Researcher: The target is an MSMEG_0570 family protein from Marinobacterium, possibly just one domain of it, and the binder is an antibody Fv with heavy (HC) and light (LC) chains.

Target sequence: MPAINFNVRWPDGSEDSCYSPSTVVRDHFKTGDTMPLAEFVSKAEVALDSASQRVEQKFGYACSSSMDQLAVIKAKAARFEASEHPEIEITHIS

Starting binder: VH: QVQLQESGPGLVAPSQSLSITCTVSGFSLTSYAVNWVRQPPGKGLEWLGMIALDGDAYYNSALKSRLSISKDNSKSQVFLKMNSLHTDDTARYYCARPEHSGFAYWGQGTTLTVSS VL: DIVLTQSPASLSASVGETVTITCRASGNIYKMLAWYQQKQGKSPQLLVYSASTLEDGVPSRFSGSGSGTQYSLKINSLQPEDFGSYYCQHFMTPPMTFGGGTKLEIK

In silico complex, binder last:
């Protein structure tokens, strides 16, 4: 199951490379997308849950890397909850 | 109750082929992958390969030219075949099933000796 | 392929001591790491999965930690039954390679 990364720019300009254990994330994000923070977190949860389900369907075990990545995303998103119009940009999908 | 049991020939001559069967019970081969692991005497564990739920097989990179893993879902059996045996292939061979990100269930293993 | 480098290869310790075994991955494995105990003549037994979650029935003196490429298994207050070999394994993508193992001898 090929893994990919999706790179994001946070409202403070910092960048992260987020891991997905499946290419299914491409069904949810495109390079160049910008979106409100809440929308990004919601889509990331759906995408990473789908990626985890793809791993489980293939190998018969839950993928902890998807859950770890989602937890990291949620933790960093919480830093911006007081921002007036927080936006996320998808800068690259490998 | 989840169980895995390996059975194999015990002793094989060099250059011949190995065939080992893992018989499983307490779960379906359509719901869980099965992995093969070997351990030479006095040495560590070496992952050999796995067969996924859909029947795709994955192999140890160094051994893949000699390995074949297949299964029969209706018989609850997984098969390991290894060609061109060498004395270095002497080991205990295990089948194992994942739970979460770990092999929670192992067979007792079967010993293969490769000797002339 | 991801290579796991486990250290030390062997170690001796007294009952009651605390020991730590490390496992370094050649690439990020995102906590997709398991630890096993193997007693001589027996099949391996899962101790820890997902880097830090104890398998049911494993004594609380065992703990796993780590992230990225660096992982550890810690055994507090060593008991005589902890004697044996310990292995790490990753579950990132096939091949699901093992570390080289650590032989733990009780003084």
């Amino acid at each position: 199951m090929p893994a990919i990364n999706f790179n994001v720019r946070w409202p403070d300009g910092s960048e992260d490379s987020c891991y997905s254990p499946s290419t299914v994330v491409r069904d949810h994000f495109k390079t160049g997308d910008t979106m409100p923070l809440a929308e990004f977190v919601s889509k990331a949860e759906v995408a990473l849950d789908s990626a985890s389900q793809r791993v489980e369907q293939k190998f018969g075990y839950a993928c902890s890397s998807s859950m770890d990545q989602l937890a990291v995303i949620k933790a960093k998103a919480a830093r911006f909850e007081a921002s007036e119009h927080p936006e996320i940009e998808i800068t690259h999908i490998s | 109750q989840v169980q895995l049991q390996e059975s194999g020939p015990g002793l094989v001559a060099p250059s011949q082929s190995l065939s080992i069967t893992c018989t499983v019970s307490g779960f379906s081969l359509t719901s869980y992958a099965v992995n093969w692991v070997r351990q030479p005497p006095g040495k560590g564990l070496e992952w050999l390969g796995m067969i996924a739920l859909d029947g795709d097989a994955y192999y140890n990179s160094a051994l893949k030219s000699r390995l074949s893993i297949s299964k029969d879902n209706s018989k609850s059996q997984v098969f390991l075949k290894m060609n061109s045996l060498h004395t270095d292939d002497t080991a205990r061979y295990y089948c194992a099933r994942p739970e979460h990100s770990g092999f929670a269930y192992w067979g007792q293993g079967t010993t293969l000796t490769v000797s002339s | 392929d991801i290579v796991l480098t486990q250290s030390p290869a062997s170690l001796s310790a007294s009952v009651g001591e605390t020991v730590t075994i490390t496992c370094r991955a050649s690439g990020n494995i995102y906590k997709m790491l398991a630890w096993y105990q193997q007693k001589q003549g027996k099949s391996p037994q899962l101790l820890v999965y997902s880097a830090s979650t104890l398998e049911d029935g494993v004594p609380s003196r065992f703990s796993g930690s780590g992230s990225g490429t660096q992982y550890s298994l810690k055994i507090n207050s060593l008991q005589p039954e902890d004697f044996g070999s310990y292995y790490c394994q990753h579950f990132m993508t096939p091949p699901m390679t093992f570390g080289g193992g650590t032989k733990l001898e009780i003084k």

Where is the site?

Modeller: It spans target residues 56 to 68, a stretch of helix and loop, plus the N-terminus and the strand residues Asn5 and Tyr19. Numbering is sequential along each chain, not by an antibody scheme. All structures and outcomes here are computed, not measured.

Researcher: In the first step, does HC p.Tyr32Val/p.Leu53Ile with LC p.Met32Leu make the binder stickier?

Modeller: Yes, it is predicted to be stickier, and becomes the running best. HC Val32 still touches target Gly60. HC Ile53 gives up target Gln57 and Gly60 but keeps Phe59 and its backbone hydrogen bond with Lys58. LC Leu32 trades target Ser64 for Tyr19. Nearby, the LC Tyr30 backbone gains a bond to target Ser65 and LC Met92 reaches Ala3, while the LC Phe91 backbone loses its bond to Tyr61. No single mutation can take the credit.

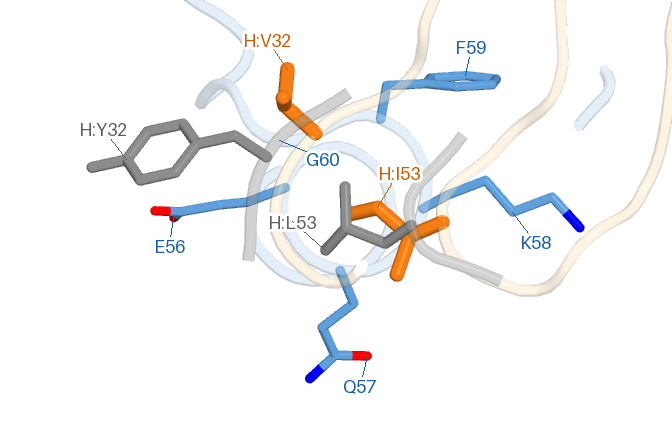
HC p.Tyr32Val/p.Leu53Ile beside target Glu56 to Gly60, with old side chains gray, new ones orange and target residues blue. Only one of the repeated predictions is pictured each time, with dashes for its possible hydrogen bonds; the discussion ignores those that don't recur across predictions.

Researcher: Would HC p.Pro98Thr with LC p.Tyr30Gln/p.Met96Arg be a setback?

Modeller: Yes, predicted binding worsens greatly, and the binder cannot be placed reliably. In the running best, HC Pro98 rests against target Tyr61 and LC Met96 grazes it, while LC Tyr30 lies against Tyr19 and hydrogen-bonds to Asn5 and Ser65. Losing that ring or putting charge near Tyr61 could each be responsible.

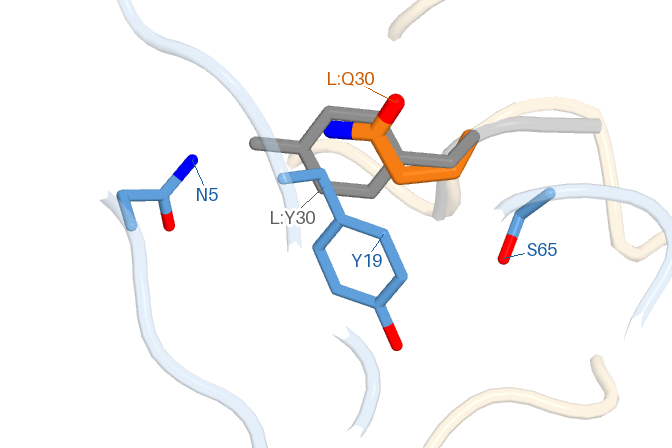
LC p.Tyr30Gln with target Asn5, Tyr19 and Ser65.

Researcher: Should HC p.Asp54Tyr be considered a gain-of-binding variant?

Modeller: No, it is predicted to lose binding heavily, with no dependable complex. Asp54, in CDR-H2, forms a salt bridge with target Lys58. A bulky, neutral tyrosine cannot do that, which probably explains the loss.

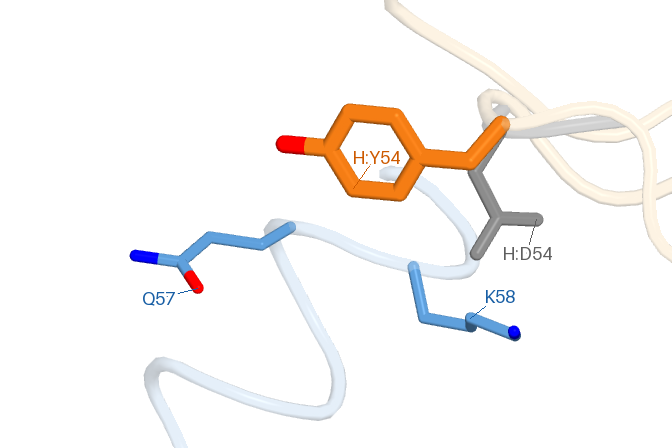
HC p.Asp54Tyr laid onto the earlier design's pose, near target Gln57 and Lys58.

Researcher: Does HC p.Asp54Tyr/p.Tyr58Leu/p.Ser101Val make it stickier?

Modeller: No, it is modelled as far less sticky, and its position is uncertain. Besides the salt bridge, it removes the HC Tyr58 ring, which contacts target Lys58 and Phe59 and hydrogen-bonds to the Met1 backbone. HC Ser101 only brushes target Tyr61. Since p.Asp54Tyr is so damaging alone, this says little about the other two.

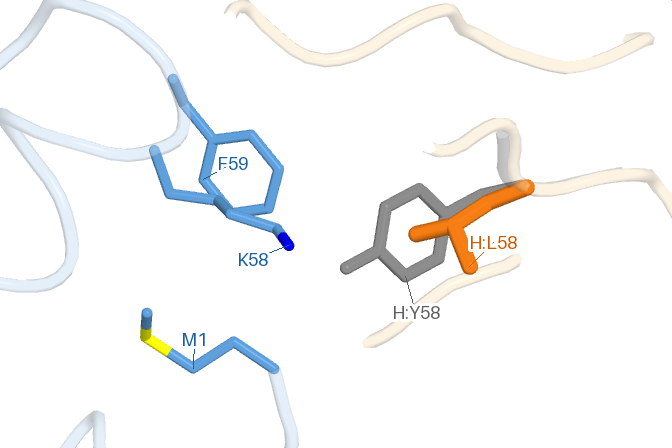
HC p.Tyr58Leu laid onto the earlier design's pose, with target Met1, Lys58 and Phe59.

Researcher: Would HC p.Tyr58Gly alone be a move backward?

Modeller: Yes, predicted binding is much worse, and no convincing complex emerges. Glycine has no side chain to cover target Lys58 and Phe59 or reach Met1, and its flexibility may also loosen CDR-H2.

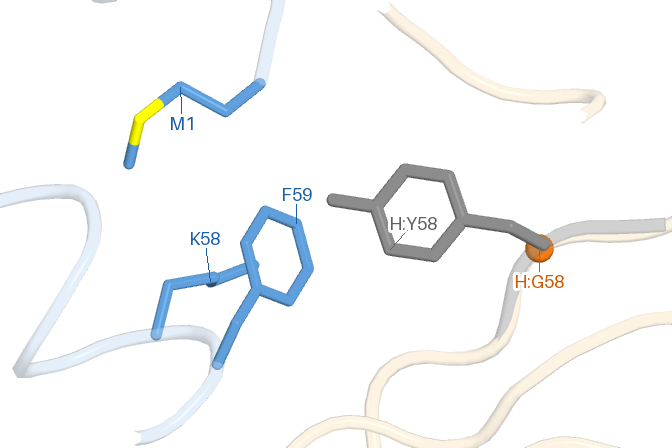
HC p.Tyr58Gly laid onto the earlier design's pose, near target Met1, Lys58 and Phe59.

Researcher: Is HC p.Ile53Tyr a gain-of-binding variant?

Modeller: No, it shows a large computed loss, without a trustworthy placement. Ile53 sits against target Lys58 and Phe59, close enough for its backbone to bond with that of Lys58. Leucine and isoleucine both fit here, so the larger ring may prevent that close approach.

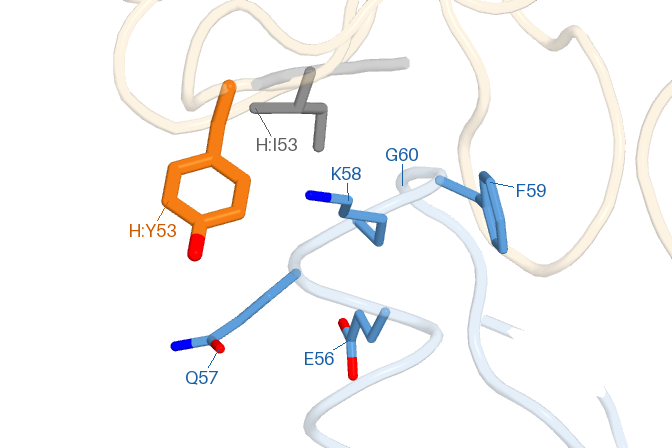
HC p.Ile53Tyr beside target Glu56 to Gly60.

Researcher: Does HC p.Ala33Trp/p.Ala52Leu/p.Tyr58Trp make the binder stickier?

Modeller: No, it is expected to be far less sticky, with no clear binding mode. In the running best, both alanines touch target Phe59, Ala33 shares a backbone hydrogen bond with it, and Ala52 also meets Lys58. Enlarging them and HC Tyr58 plausibly crowds the space Phe59 occupies, though the effects cannot be separated.

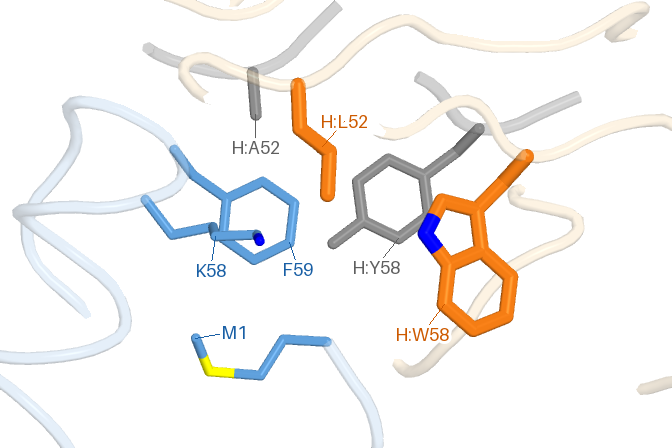
HC p.Ala52Leu/p.Tyr58Trp with target Met1, Lys58 and Phe59.

Researcher: Would LC p.Tyr30Asn be a setback?

Modeller: Yes, predicted binding worsens. This CDR-L1 position still touches target Tyr19, but its hydrogen bonds to Asn5 and Ser65 disappear. Asparagine is polar, yet probably too short to lie along Tyr19 and also reach Asn5.

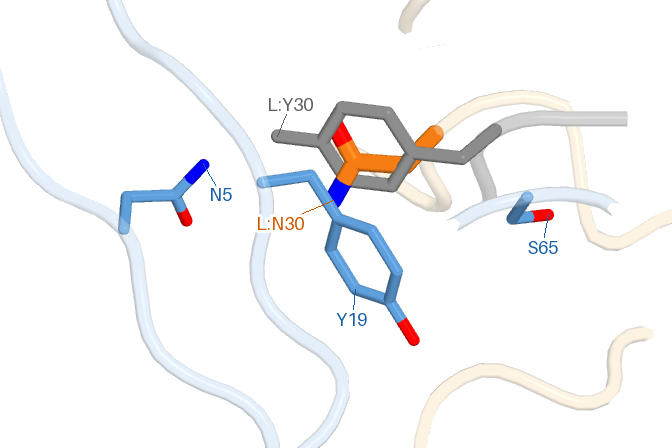
LC p.Tyr30Asn with target Asn5, Tyr19 and Ser65.

Researcher: Should HC p.Tyr58Arg count as a gain-of-binding variant?

Modeller: No, the prediction is a large loss, with the binder's position unresolved. Arginine puts positive charge beside target Lys58, which may be unfavorable. Glycine also does badly here, so the shared cause is more likely the missing tyrosine against target Lys58 and Phe59.

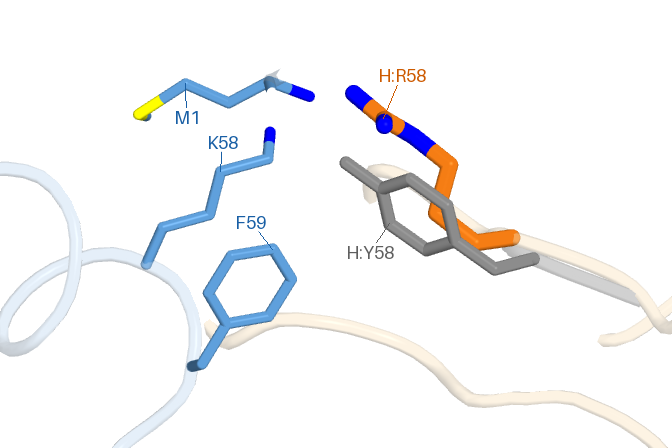
HC p.Tyr58Arg near target Met1, Lys58 and Phe59.

Researcher: Does HC p.Glu99Tyr/p.His100Met with LC p.Tyr30Leu make it stickier?

Modeller: No, it is predicted to be much less sticky, and no reliable complex forms. HC Glu99 and His100 only graze target Tyr61, whereas LC Tyr30 offers a ring to Tyr19 and a hydroxyl to Asn5. Leucine has neither, making it a suspect, but the CDR-H3 mutations could also disturb their loop.

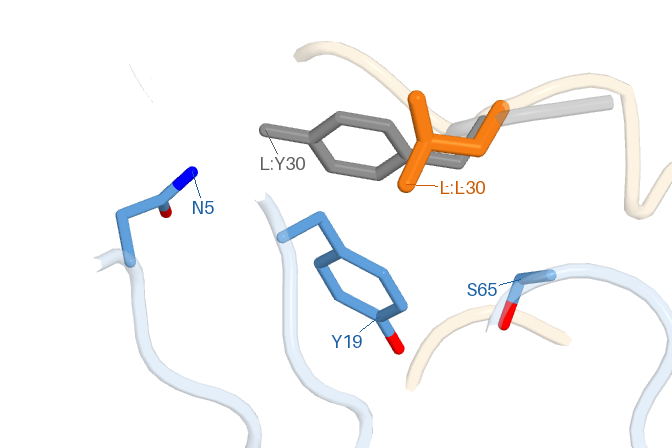
LC p.Tyr30Leu with target Asn5, Tyr19 and Ser65.

Researcher: Would HC p.Ser101Glu be a move backward?

Modeller: No, it is a predicted move forward, and becomes the running best. Serine at this CDR-H3 position hardly reaches target Tyr61. Glutamate lies against Tyr61, Cys63 and Ser64, and hydrogen-bonds to both the backbone and side chain of Ser64. LC Phe91 also gains contact with Tyr61. Glutamate's length and carboxylate seem well suited to the exposed donors where the target's loop enters a helix.

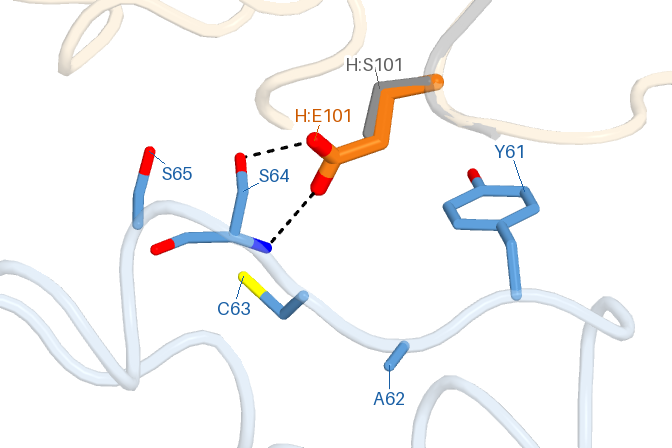
HC p.Ser101Glu beside target Tyr61 to Ser65.

Researcher: Is HC p.His100Ser a gain-of-binding variant?

Modeller: No, its predicted effect is about neutral, so the running best keeps histidine. Either residue only skims target Tyr61, suggesting that this side chain contributes little.

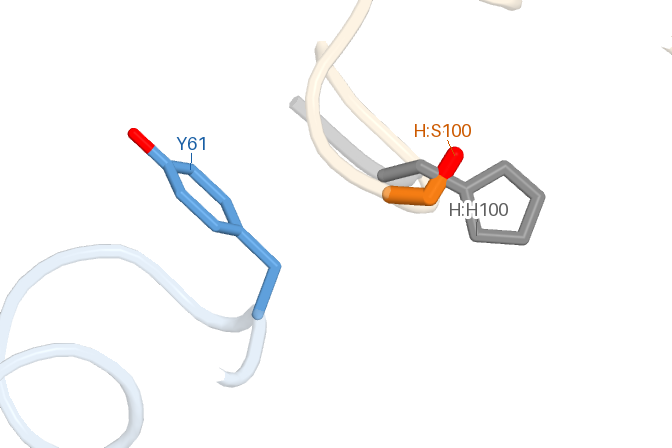
HC p.His100Ser near target Tyr61.

Researcher: Does LC p.Leu32Tyr make the binder stickier?

Modeller: No, it is modelled as far less sticky. Tyrosine keeps leucine's contacts with target Tyr19 and Ser65 and adds Cys63. HC Glu101 gains a bond to the Ser65 backbone but no longer nestles against Ser64, and LC Tyr30 loses its bond to Ser65. The larger ring may be displacing its neighbors.

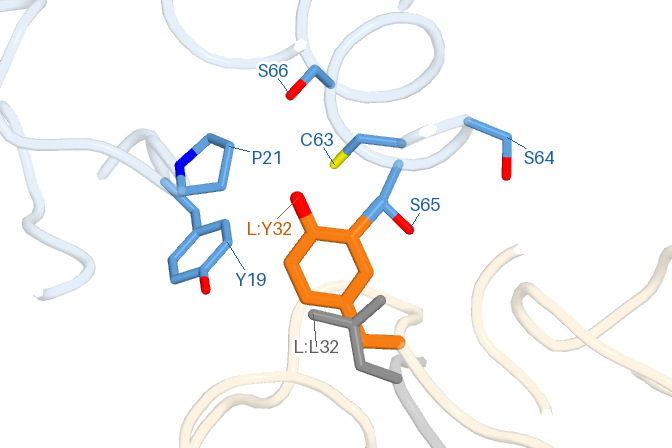
LC p.Leu32Tyr with target Tyr19, Pro21 and Cys63 to Ser66.

Researcher: Would LC p.Thr93Asp be a setback?

Modeller: No, predicted binding improves, and this becomes the running best. Threonine, in CDR-L3, scarcely meets target Pro2. Aspartate settles against it and hydrogen-bonds to the Ala3 backbone. A short acceptor seems to suit this exposed main chain at the target's N-terminus.

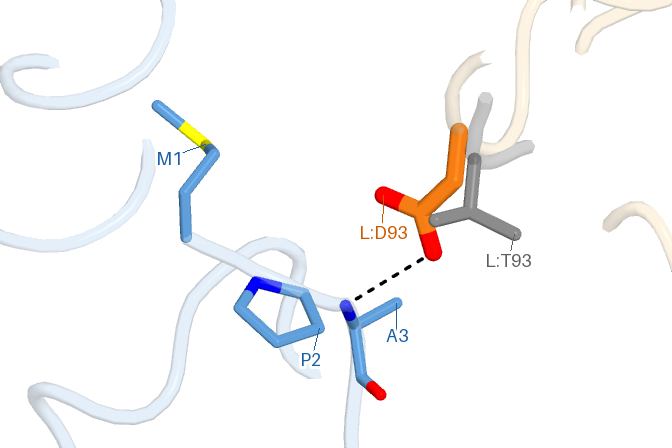
LC p.Thr93Asp beside target Met1, Pro2 and Ala3.

Researcher: With Asp93 in place, is LC p.Leu32Tyr a gain-of-binding variant?

Modeller: No, it again shows a large predicted loss. Leucine here touches target Ser65, tyrosine adds Tyr19 and Cys63, and LC Tyr30 gains contact with Asn5. These contacts do not explain the loss. Crowding remains possible, and touching more of the target is evidently not enough.

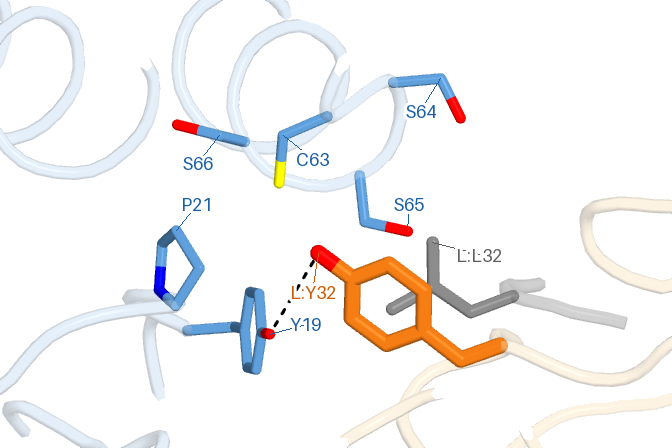
LC p.Leu32Tyr among target Tyr19, Pro21 and Cys63 to Ser66.

Researcher: Does HC p.Ser31Asn/p.Pro98Ala with LC p.Tyr30Phe make it stickier?

Modeller: No, it is predicted to be less sticky. HC position 31 still only brushes target Gly60, and Ala98 keeps contact with Tyr61. LC Phe30 touches target Asn5 and Tyr19, but the hydrogen bonds to Asn5 and Ser65 are gone. LC Leu32 gains Tyr19, while LC Phe91 loses Tyr61, and HC Glu101 trades its snug fit against Ser64 for a bond to the Ser65 backbone. The missing hydroxyl may matter, but this step does not isolate it.

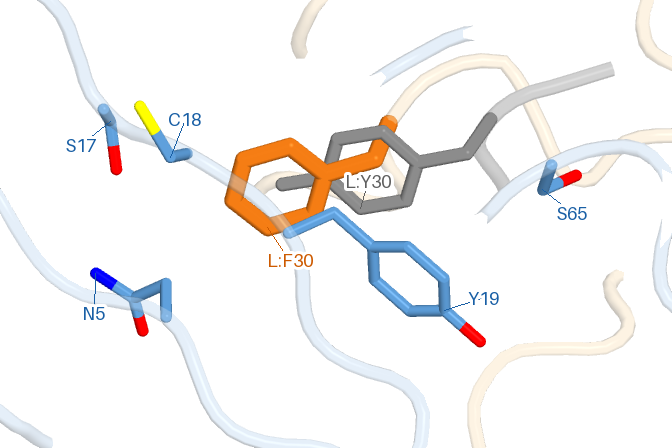
LC p.Tyr30Phe with target Asn5, Ser17, Cys18, Tyr19 and Ser65.

Researcher: Which design is best overall?

Modeller: The one carrying HC p.Tyr32Val/p.Leu53Ile/p.Ser101Glu and LC p.Met32Leu/p.Thr93Asp. It is predicted to bind far better than the start, with a confidently modelled interface.

Final binder: VH: QVQLQESGPGLVAPSQSLSITCTVSGFSLTSVAVNWVRQPPGKGLEWLGMIAIDGDAYYNSALKSRLSISKDNSKSQVFLKMNSLHTDDTARYYCARPEHEGFAYWGQGTTLTVSS VL: DIVLTQSPASLSASVGETVTITCRASGNIYKLLAWYQQKQGKSPQLLVYSASTLEDGVPSRFSGSGSGTQYSLKINSLQPEDFGSYYCQHFMDPPMTFGGGTKLEIK

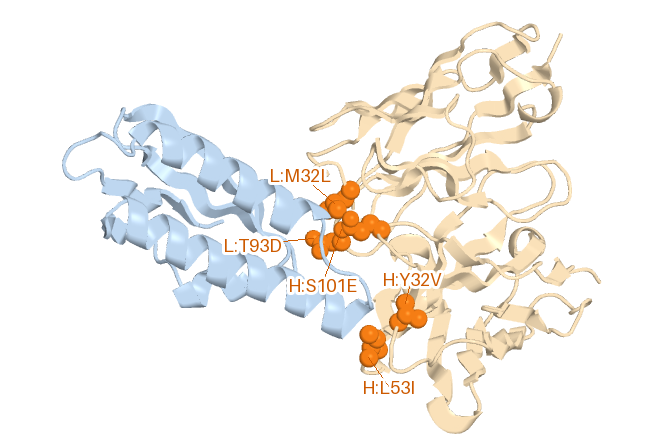
The whole final complex, with the target pale blue, the binder pale orange and side chains that differ from the start as orange spheres.

Researcher: What does this target want from a binder?

Modeller: The predictions favor a close fit around target Lys58 and Phe59. Lys58 pairs with the acidic HC Asp54 and Asp56. Phe59 sits among the small HC Ala33 and Ala52, aliphatic Met50 and Ile53, aromatic Tyr58 and LC Pro94, with backbone hydrogen bonds from HC 33 and 53 securing this stretch. Target Tyr61 meets the nonpolar HC Pro98 and LC Phe91.

Around that core, they favor well-placed hydrogen bonds: glutamate at HC 101 for target Ser64, aspartate at LC 93 for the Ala3 backbone, and tyrosine at LC 30, which bonds to Asn5 while lying against Tyr19. LC 32 suits an aliphatic residue such as leucine, and HC 100 tolerates serine.

They argue against giving up HC Asp54, HC Tyr58 or LC Tyr30, against tyrosine at HC 53 or LC 32 and, less certainly, against enlarging the alanines beside target Phe59. Both single mutations that improve predicted binding turn a marginal contact into hydrogen bonding while leaving the core intact.